The site on this target is awkward because it mixes two demands. Acidic side chains sit close to small greasy patches, and glycines and an alanine leave little relief between them. A binder has to supply positive charge for the acids, nonpolar surface for the patches, and loops that fit closely without crowding. The target is isochorismatase from Kurthia, possibly a single domain of it, and the binder is an antibody Fv. Every structure and every outcome described here is computed, not measured.

Target sequence: MTKEQFLAVMDDFVDGAIGEVALDESLQYVGVDSMRMMMAVEAFRASGSDVTFVELVRNPTLAAWMERIVK

Starting binder, heavy and light chains: VH: QVQLVQSGAEVKKPGASVKLSCKASGFTINSKQISWVRQAPGQGLEWMGEIIPKFDTTNYAQKFQGRVTITADTSTSTAYMELSSLRSEDTAVYYCARLRSGGPPKGRTSPEEYTASWGQGTLVTVSS VL: DIQMTQSPSSLSASVGDKVTITCHASQGSRYKLAWYQQKPGKAPKPLIYAADKLQSGVPSRFSGGGSGADYTLTISSLQPEDFATYYCQQKYGPTYTFGQGTKVEIK

Here is the predicted structure of the unmutated complex.
């Protein structure tokens, strides 16, 4: 998954604009609750990622998710 | 008070290129998304693309892919849009904008701080 | 490509009338839909964000509704200053898409 594809998916799940999310802030602060995390996992896996929900919950920041998912 | 101030009107011939600027004042663009939207005379609004300076990424509408280039200079808080291979149907007012579709995070900002911002528009006329 | 279709394309109404404008998306967003008002020679003015949230400073006679693929803008009691063209706009994936606009004329 490219950086552009990742950001487009995340923009659908955050409140506000993805370009305004701090890399190290909790994604829960921008509206990504457990339900949105599950939906995001589904979207990332539909794009060929092997990411799991547990992996995303452990460190729910934009930086951590990018590092795990963007190639 | 946030403002987007655009460069002045341009007259171009078919086949030429145009590069428009959009300077932000009252904020820096390195933490924002900037879109370009055009409106031909008597027509509706048409999104062309965006830049996300924080991630150094761009997204373009399919119609403009290959002809449009959007860039940003964070040191001057200025976004640019270049459109190549101009035709008469590219005659339009071109806006830069911070578009808003969703709301701010709960408790983070007031709706007013999260308002869409539009530049004044730049008329580009393409005529032979 | 995502298409946004507004209905009607134009309408005429009297001061005090209730006006409803609809917007249909060929693929629905989760909630990232906005409404704008545009007067001749001016940039669009934001009215509604997140489908149903009123922008600060916008009169309470404006309201938004809908979800998924179908959205409405309502003006409960039309005023002379509401003469304008109205646009819906969706963000879906990497793409912003505008409706074709609805011109509202005051009789």
């Amino acid at each position: 998954m490219t950086k552009e594809q990742f950001l487009a998916v995340m923009d659908d799940f955050v409140d506000g604009a993805i370009g305004e999310v701090a890399l190290d802030e909790s994604l829960q602060y921008v509206g990504v609750d457990s339900m949105r995390m599950m939906m995001a996992v589904e979207a990332f896996r539909a794009s060929g990622s092997d990411v799991t929900f547990v992996e995303l919950v452990r460190n729910p920041t934009l930086a951590a998710w990018m590092e795990r998912i963007v190639k | 008070q946030v403002q987007l101030v655009q460069s002045g009107a341009e007259v171009k011939k078919p086949g030429a290129s145009v590069k428009l600027s959009c300077k932000a004042s009252g904020f820096t663009i390195n933490s924002k998304q900037i879109s370009w939207v055009r409106q031909a005379p008597g027509q509706g609004l048409e999104w062309m693309g965006e830049i996300i300076p924080k991630f150094d990424t761009t997204n373009y509408a399919q119609k403009f892919q290959g002809r449009v280039t959007i860039t940003a200079d964070t040191s001057t808080s200025t976004a640019y849009m270049e459109l190549s291979s101009l035709r008469s149907e590219d005659t339009a007012v071109y806006y830069c904008a911070r578009l808003r579709s969703g709301g701010p995070p709960k408790g983070r900002t007031s709706p007013e701080e999260y308002t869409a911002s539009w530049g004044q528009g730049t008329l580009v006329t393409v005529s032979s | 490509d995502i298409q946004m279709t507004q209905s009607p394309s134009s309408l005429s109404a009297s001061v005090g009338d209730k006006v409803t404008i609809t917007c249909h998306a060929s693929q629905g967003s989760r909630y990232k839909l906005a409404w704008y008002q545009q007067k001749p020679g001016k940039a669009p003015k934001p009215l509604i964000y997140a489908a149903d949230k009123l922008q600060s400073g916008v009169p309470s006679r404006f309201s938004g509704g809908g979800s998924g693929a179908d959205y409405t803008l309502t003006i409960s009691s039309l005023q002379p200053e509401d003469f304008a063209t109205y646009y819906c706009q969706q963000k879906y994936g990497p793409t912003y898409t505008f409706g074709q606009g609805t011109k509202v004329e005051i009789k």

Residues are numbered sequentially along each chain, not by an antibody scheme. In the starting model, heavy-chain Lys32, Arg98 and Arg100 form salt bridges with target Glu20, and Arg108 pairs with target Glu25. Heavy-chain Phe55 covers target Leu7, Leu23, Leu62 and Met66. Light-chain Lys32 and Lys91 both pair with target Asp11. This starting design is the first incumbent.

## Trial 1: light-chain p.Pro94Gly

Light-chain Pro94 lies in CDR-L3, where its ring rests against target Ala8. The swap removes that ring. With the incumbent as the baseline, p.Pro94Gly is predicted to raise affinity for the target, and it carries forward. Gly94 has only marginal contact with target Ala8 and Asp12, while neighboring light-chain Tyr92 now packs against Asp12. A likely reason is that less bulk here lets the rest of the loop sit better.

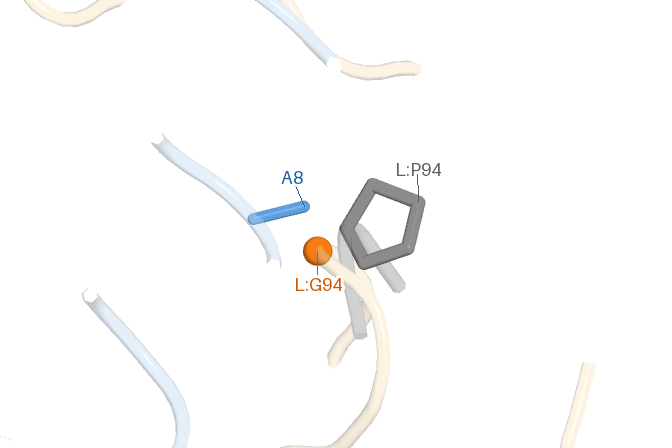
Light-chain p.Pro94Gly beside target Ala8, with the old side chain in gray, the new one in orange and the target residue in blue. Only one of the repeated predictions is pictured each time, with dashes for its possible hydrogen bonds; only those that persist from model to model count as bonds in the text.

## Trial 2: heavy-chain p.Asn30Tyr

Heavy-chain Asn30, in CDR-H1, has no steady contact with the target. The swap puts a large aromatic side chain in its place. p.Asn30Tyr is predicted to render the binder more potent at binding the target than the incumbent, so it is kept. Tyr30 makes no steady contact either. The modelled changes lie elsewhere: light-chain Lys91 gains a salt bridge with target Asp12 and a side-chain hydrogen bond to the backbone of Ala8, and heavy-chain Glu50 no longer crowds target Asp11 with like charge. Better charge pairing may account for the gain, but the contacts do not show how Tyr30 brings it about.

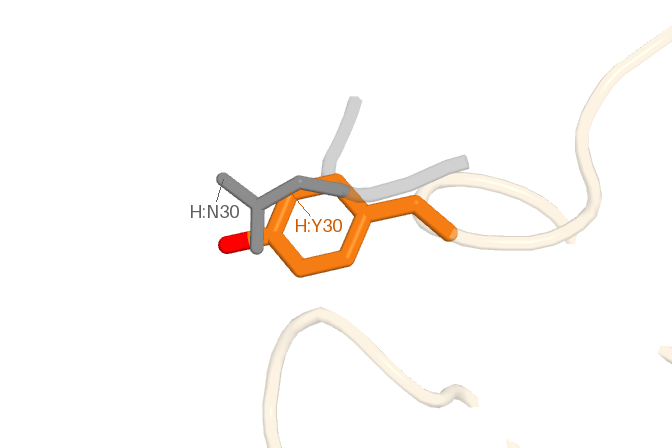
Heavy-chain p.Asn30Tyr, with no target residue close enough to be drawn.

## Trial 3: light-chain p.Gly94Val

This trial returns to light-chain position 94, where Gly94 only grazes target Ala8 and Asp12. Valine adds a branched, nonpolar side chain. Following p.Gly94Val, this binder is predicted to bind the target far less tightly, and the incumbent stands. Val94 does pack against target Ala8, but Lys91 loses its salt bridge with Asp12 and light-chain Tyr31 loses its packing on Met39. The added bulk probably costs the neighbors more than it earns.

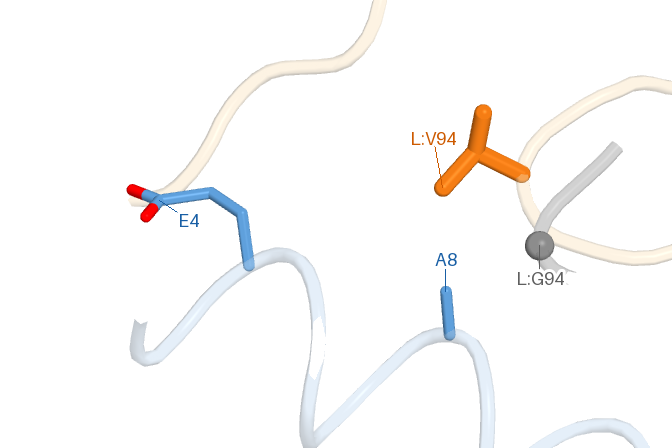
Light-chain p.Gly94Val near target Glu4 and Ala8.

## Trial 4: heavy-chain p.Lys54Gly and p.Phe55His, light-chain p.Tyr92Trp

Three swaps arrive together. In CDR-H2, the Lys54 side chain hydrogen-bonds to the backbone of target Gly19 and Val21, while Phe55 packs on Lys3, Leu7 and Gly19 and bonds to Lys3 through its own backbone. Light-chain Tyr92 packs on target Asp12 and Phe13. With the incumbent as the baseline, the trio is predicted to lower affinity for the target by a large margin, and it is set aside. Gly54 makes no steady contact, His55 keeps only Gly19, and Trp92 holds the same two residues as before. The loss of CDR-H2 contacts, including nonpolar cover over Leu7, is the likely cause, though the trial cannot divide the blame.

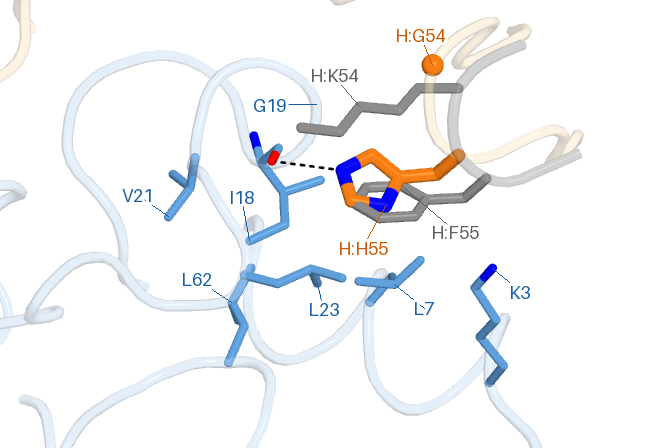
Heavy-chain p.Lys54Gly and p.Phe55His with target Lys3, Leu7, Ile18, Gly19, Val21, Leu23 and Leu62.

## Trial 5: heavy-chain p.Ile52Tyr

Heavy-chain Ile52, also in CDR-H2, makes only slight contact with target Ile18 and Gly19. Tyrosine offers a longer, aromatic reach. On its own, p.Ile52Tyr is predicted to render the binder less potent at binding the target, so Ile52 stays. Tyr52 packs on target Ile18, and heavy-chain Gln33 now packs on Gly19. In exchange, Gln33 loses its hydrogen bond to Asp11, and light-chain Tyr31 comes away from Phe13 and Met39. The larger side chain seems to gain locally while disturbing contacts across the interface.

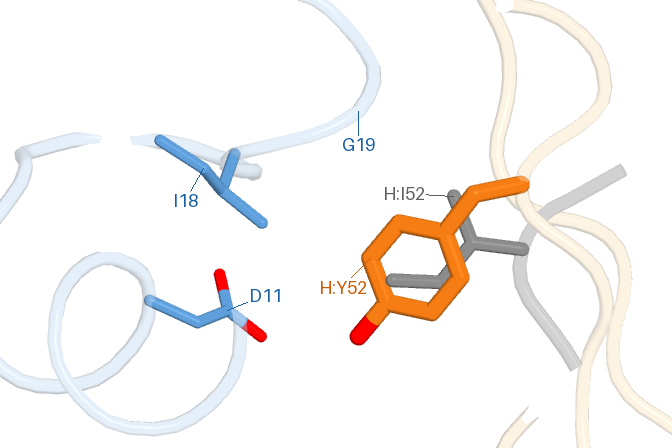
Heavy-chain p.Ile52Tyr with target Asp11, Ile18 and Gly19.

## Trial 6: heavy-chain p.Phe55Met

Heavy-chain Phe55 still packs on target Lys3, Leu7 and Gly19, with its backbone bonded to Lys3. Methionine stays nonpolar but gives up the ring. Following p.Phe55Met, this binder is predicted to bind the target less tightly than the incumbent, which remains in place. Met55 keeps the backbone bond and packs on Leu7 and Leu23, but no longer on Lys3 or Gly19. Gln33 again loses its bond to Asp11, and light-chain Tyr31 loses packing on Phe13 and Arg36. A flexible chain probably covers this patch less well than a flat aromatic ring.

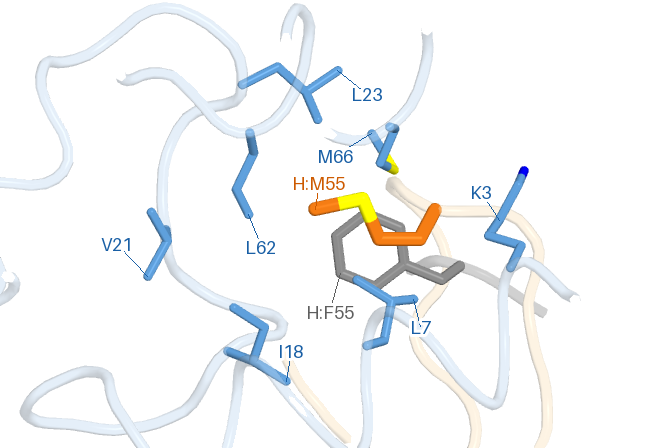
Heavy-chain p.Phe55Met with target Lys3, Leu7, Ile18, Val21, Leu23, Leu62 and Met66.

## Trial 7: heavy-chain p.Lys32Tyr, p.Ile52Tyr and p.Tyr114Asn

The tyrosine at position 52 returns, now with two companions. Heavy-chain Lys32 packs on target Glu20 and forms a salt bridge with it, Ile52 has its slight contact with Ile18 and Gly19, and Tyr114, in CDR-H3, packs on Gly16. With the incumbent as the baseline, the three swaps together are predicted to raise affinity for the target, and all three carry forward. Tyr32 trades the salt bridge for a hydrogen bond to Glu20 and still packs there. Tyr52 reaches Leu7 and Ile18, while Asn114 makes no steady contact. Phe55 also gains Ile18, and Pro105 gains Gly16 but loses Val30. Wider nonpolar cover around Ile18 is a plausible reason. Since p.Ile52Tyr alone does worse in trial 5, its benefit appears to depend on its companions, but which one matters is unresolved.

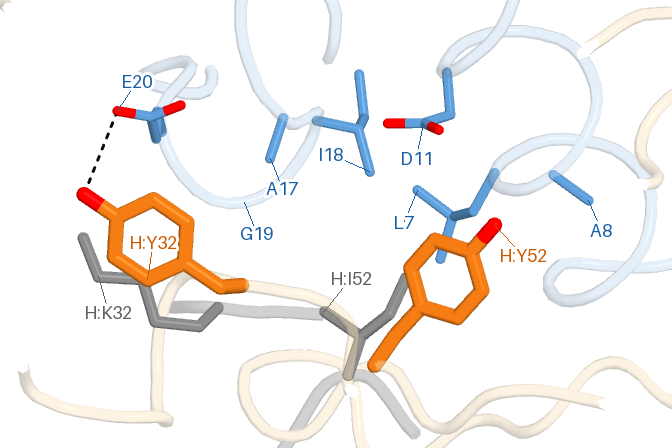
Heavy-chain p.Lys32Tyr and p.Ile52Tyr with target Leu7, Ala8, Asp11, Ala17, Ile18, Gly19 and Glu20.

## Trial 8: heavy-chain p.Pro105Asn

Heavy-chain Pro105, in CDR-H3, packs on target Asp15 and Gly16. Asparagine is polar and lacks the rigid ring. p.Pro105Asn is predicted to render the binder much less potent at binding the target, and the incumbent holds. Asn105 has no steady contact. The backbone bond between heavy-chain Gly103 and target Gly16 disappears, as does the Lys54 bond to the backbone of Val21. New packing by Tyr32 on Ala17 and by Arg100 on Gly16 does not make up for this. Losing the stiff, nonpolar proline probably unsettles the loop.

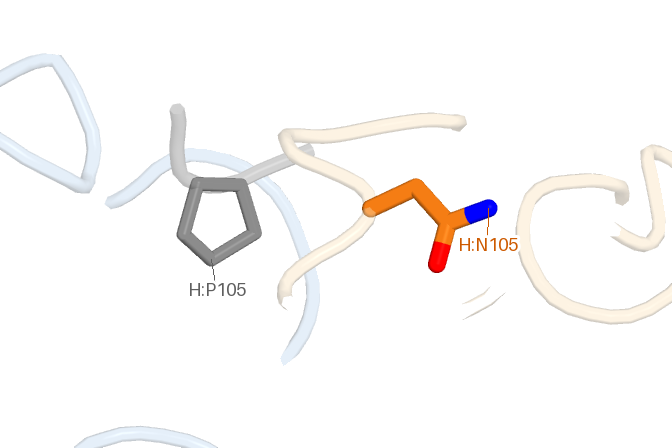
Heavy-chain p.Pro105Asn, with the old binder laid onto the new pose and no target residue close enough to be drawn.

## Trial 9: heavy-chain p.Pro105Thr

The same proline, with the same contacts to target Asp15 and Gly16, is now replaced by threonine. Following p.Pro105Thr, this binder is predicted to bind the target far less tightly than the incumbent, and the swap is dropped. Thr105 does find partners: its side chain hydrogen-bonds to the backbone of Tyr29, and it packs on Tyr29 and Val30. Yet light-chain Lys91 loses both Asp12 and its bond to Ala8, and Tyr92 loses Phe13. New local contacts seem a poor substitute for the shape proline gives the loop.

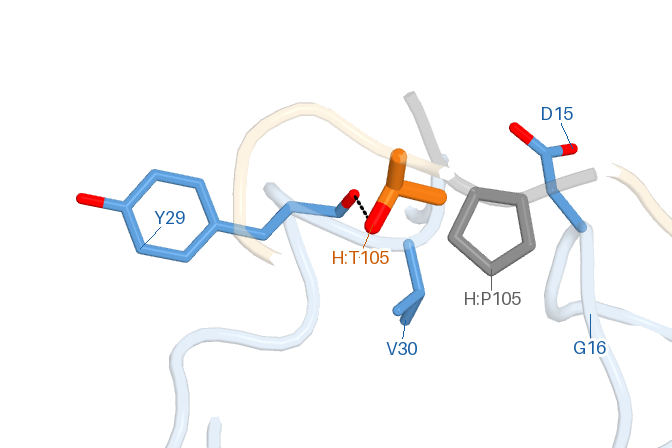
Heavy-chain p.Pro105Thr with target Asp15, Gly16, Tyr29 and Val30.

## Trial 10: light-chain p.Lys91Glu

Light-chain Lys91 forms salt bridges with target Asp11 and Asp12, packs on Asp11, and hydrogen-bonds through its side chain to the backbone of Ala8. The swap reverses its charge. With the incumbent as the baseline, p.Lys91Glu is predicted to lower affinity for the target drastically, so Lys91 remains. The model gives no reliable placement for the variant, so no new contacts can be read. Setting a negative charge before two aspartates is the likely fault.

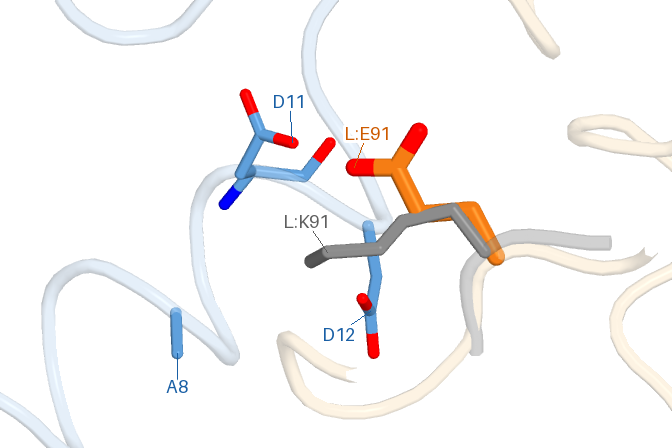
Light-chain p.Lys91Glu laid onto the earlier design's pose, with target Ala8, Asp11 and Asp12.

## Trial 11: heavy-chain p.Pro104Thr

Heavy-chain Pro104 sits next to Pro105 and only brushes target Asp15 and Gly16. p.Pro104Thr is predicted to render the binder much less potent at binding the target, and it goes no further. Thr104 still brushes Asp15. The visible losses are on the light chain, where Lys91 gives up Asp12 and the Ala8 backbone, and Tyr92 gives up Phe13. With so little direct contact at stake, proline's stiffness may be what counts.

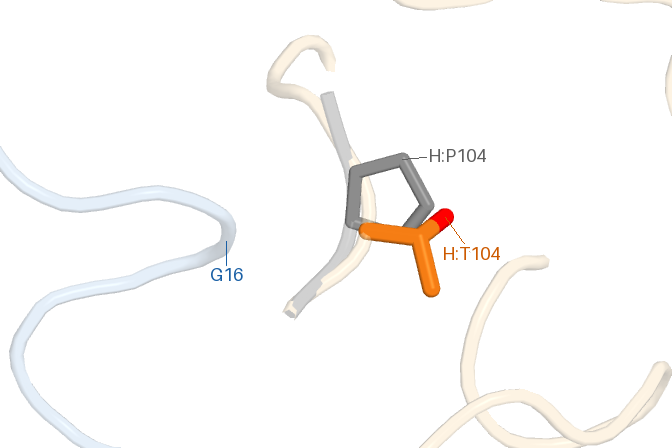
Heavy-chain p.Pro104Thr with target Gly16.

## Trial 12: light-chain p.Lys91Arg

Light-chain Lys91, with its links to target Asp11, Asp12 and Ala8, now gives way to arginine, which keeps the positive charge. Following p.Lys91Arg, this binder is predicted to bind the target far less tightly, and the incumbent is unchanged. Arg91 nevertheless reproduces every listed contact: both salt bridges, the packing on Asp11 and the bond to the Ala8 backbone. The contacts therefore do not explain the drop. Arginine's larger head group may fit less easily, but that is only a guess.

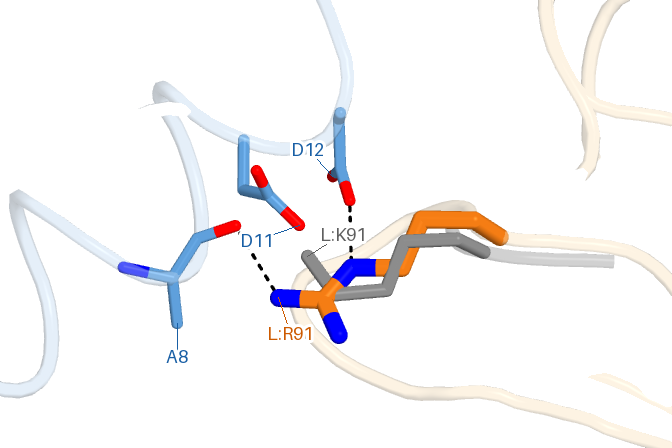
Light-chain p.Lys91Arg with target Ala8, Asp11 and Asp12.

## Trial 13: heavy-chain p.Pro105Gln

Glutamine, longer than asparagine and also polar, now replaces heavy-chain Pro105 and its packing on target Asp15 and Gly16. With the incumbent as the baseline, p.Pro105Gln is predicted to lower affinity for the target by a large margin, and the proline is retained. The variant's position is too uncertain for its contacts to be described. A flexible, polar side chain is probably a poor stand-in for a rigid, nonpolar one.

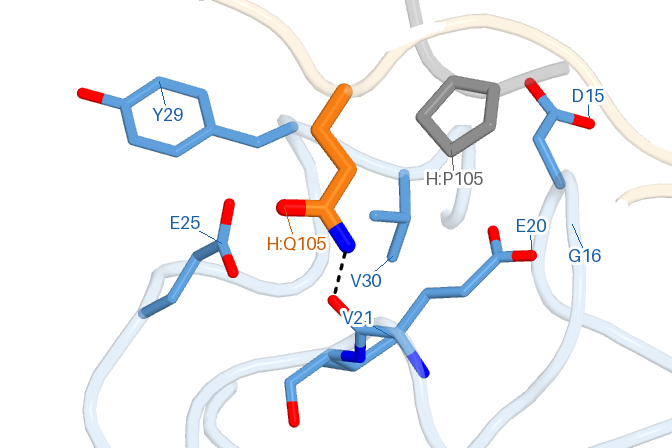
Heavy-chain p.Pro105Gln with target Asp15, Gly16, Glu20, Val21, Glu25, Tyr29 and Val30.

## Trial 14: light-chain p.Lys32Tyr, p.Lys91His and p.Gly94Ser

All three swaps fall on the light chain. The Lys32 side chain pairs with target Asp11, packs on Asp12 and hydrogen-bonds to the backbone of Asp11, Val14 and Gly16. Lys91 holds Asp11, Asp12 and Ala8, and Gly94 bonds to Asp12 through its own backbone. The trio is predicted to render the binder much less potent at binding the target, and none of it is adopted. No dependable pose emerges. Removing two lysines from an acidic patch is the likely reason, though the share of each swap is unknown.

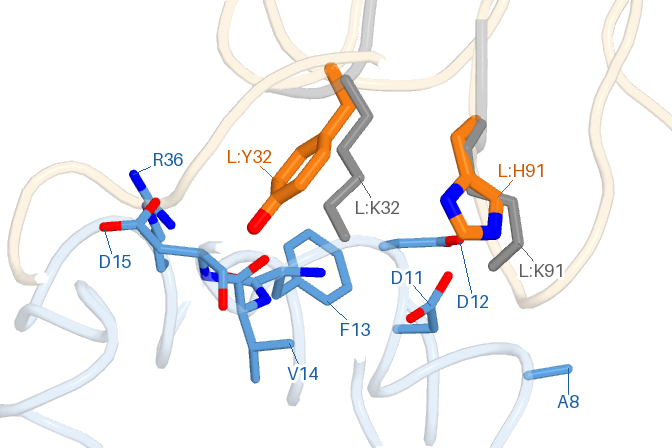
Light-chain p.Lys32Tyr and p.Lys91His laid onto the earlier design's pose, with target Ala8, Asp11, Asp12, Phe13, Val14, Asp15 and Arg36.

## Trial 15: heavy-chain p.Gly103Arg and p.Pro104Ser, light-chain p.Gly94Phe

Heavy-chain Gly103 shares a backbone-to-backbone hydrogen bond with target Gly16, Pro104 lightly touches Asp15 and Gly16, and light-chain Gly94 has its backbone bond to Asp12. Following these three swaps, this binder is predicted to bind the target far less tightly than the incumbent, which stays as it was. The variant cannot be placed with confidence. Bulky side chains replacing two glycines at close contacts probably hurt, but the effects cannot be separated.

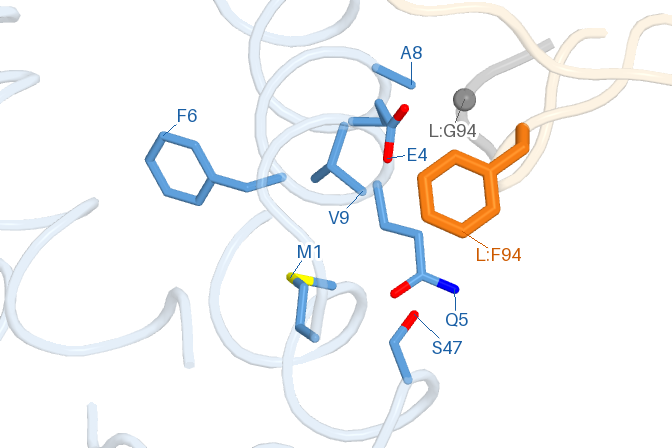
Light-chain p.Gly94Phe with target Met1, Glu4, Gln5, Phe6, Ala8, Val9 and Ser47.

## The best design

The best design overall is the one from trial 7, carrying light-chain p.Pro94Gly and heavy-chain p.Asn30Tyr, p.Lys32Tyr, p.Ile52Tyr and p.Tyr114Asn. It is predicted to bind far better than the starting design, and its modelled interface is confident.

Final binder, heavy and light chains: VH: QVQLVQSGAEVKKPGASVKLSCKASGFTIYSYQISWVRQAPGQGLEWMGEIYPKFDTTNYAQKFQGRVTITADTSTSTAYMELSSLRSEDTAVYYCARLRSGGPPKGRTSPEENTASWGQGTLVTVSS VL: DIQMTQSPSSLSASVGDKVTITCHASQGSRYKLAWYQQKPGKAPKPLIYAADKLQSGVPSRFSGGGSGADYTLTISSLQPEDFATYYCQQKYGGTYTFGQGTKVEIK

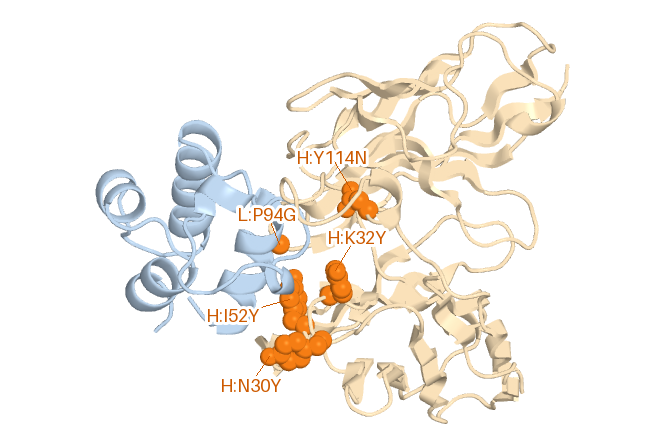
The whole final complex, with the target in pale blue, the binder in pale orange and the side chains that differ from the start as orange spheres.

## What this target wants from a binder

The predictions favor lysine at light-chain position 91, facing target Asp11 and Asp12. Glutamate fares far worse there, and so does arginine, so positive charge alone is not enough. Light-chain Lys32 serves the same acidic patch, but its only test comes alongside other swaps. Light-chain position 94 favors glycine: proline is weaker, valine much weaker, and serine and phenylalanine fail in company.

On the heavy chain, position 55 favors phenylalanine over methionine against the greasy patch around target Leu7 and Ile18. Lys54 beside it, bonded to the backbone of Gly19 and Val21, looks useful but is never tested alone. Tyrosines at positions 32 and 52 do well together with Asn114, whereas Tyr52 alone does not. Pro105 should stay, since asparagine, threonine and glutamine all cost heavily, and Pro104 appears nearly as strict. Gly103, close to target Gly16, is best left small, though that rests on a combined trial. Above all, the predictions advise against negative charge near the aspartates, added bulk at light-chain position 94, and polar replacements for the CDR-H3 prolines.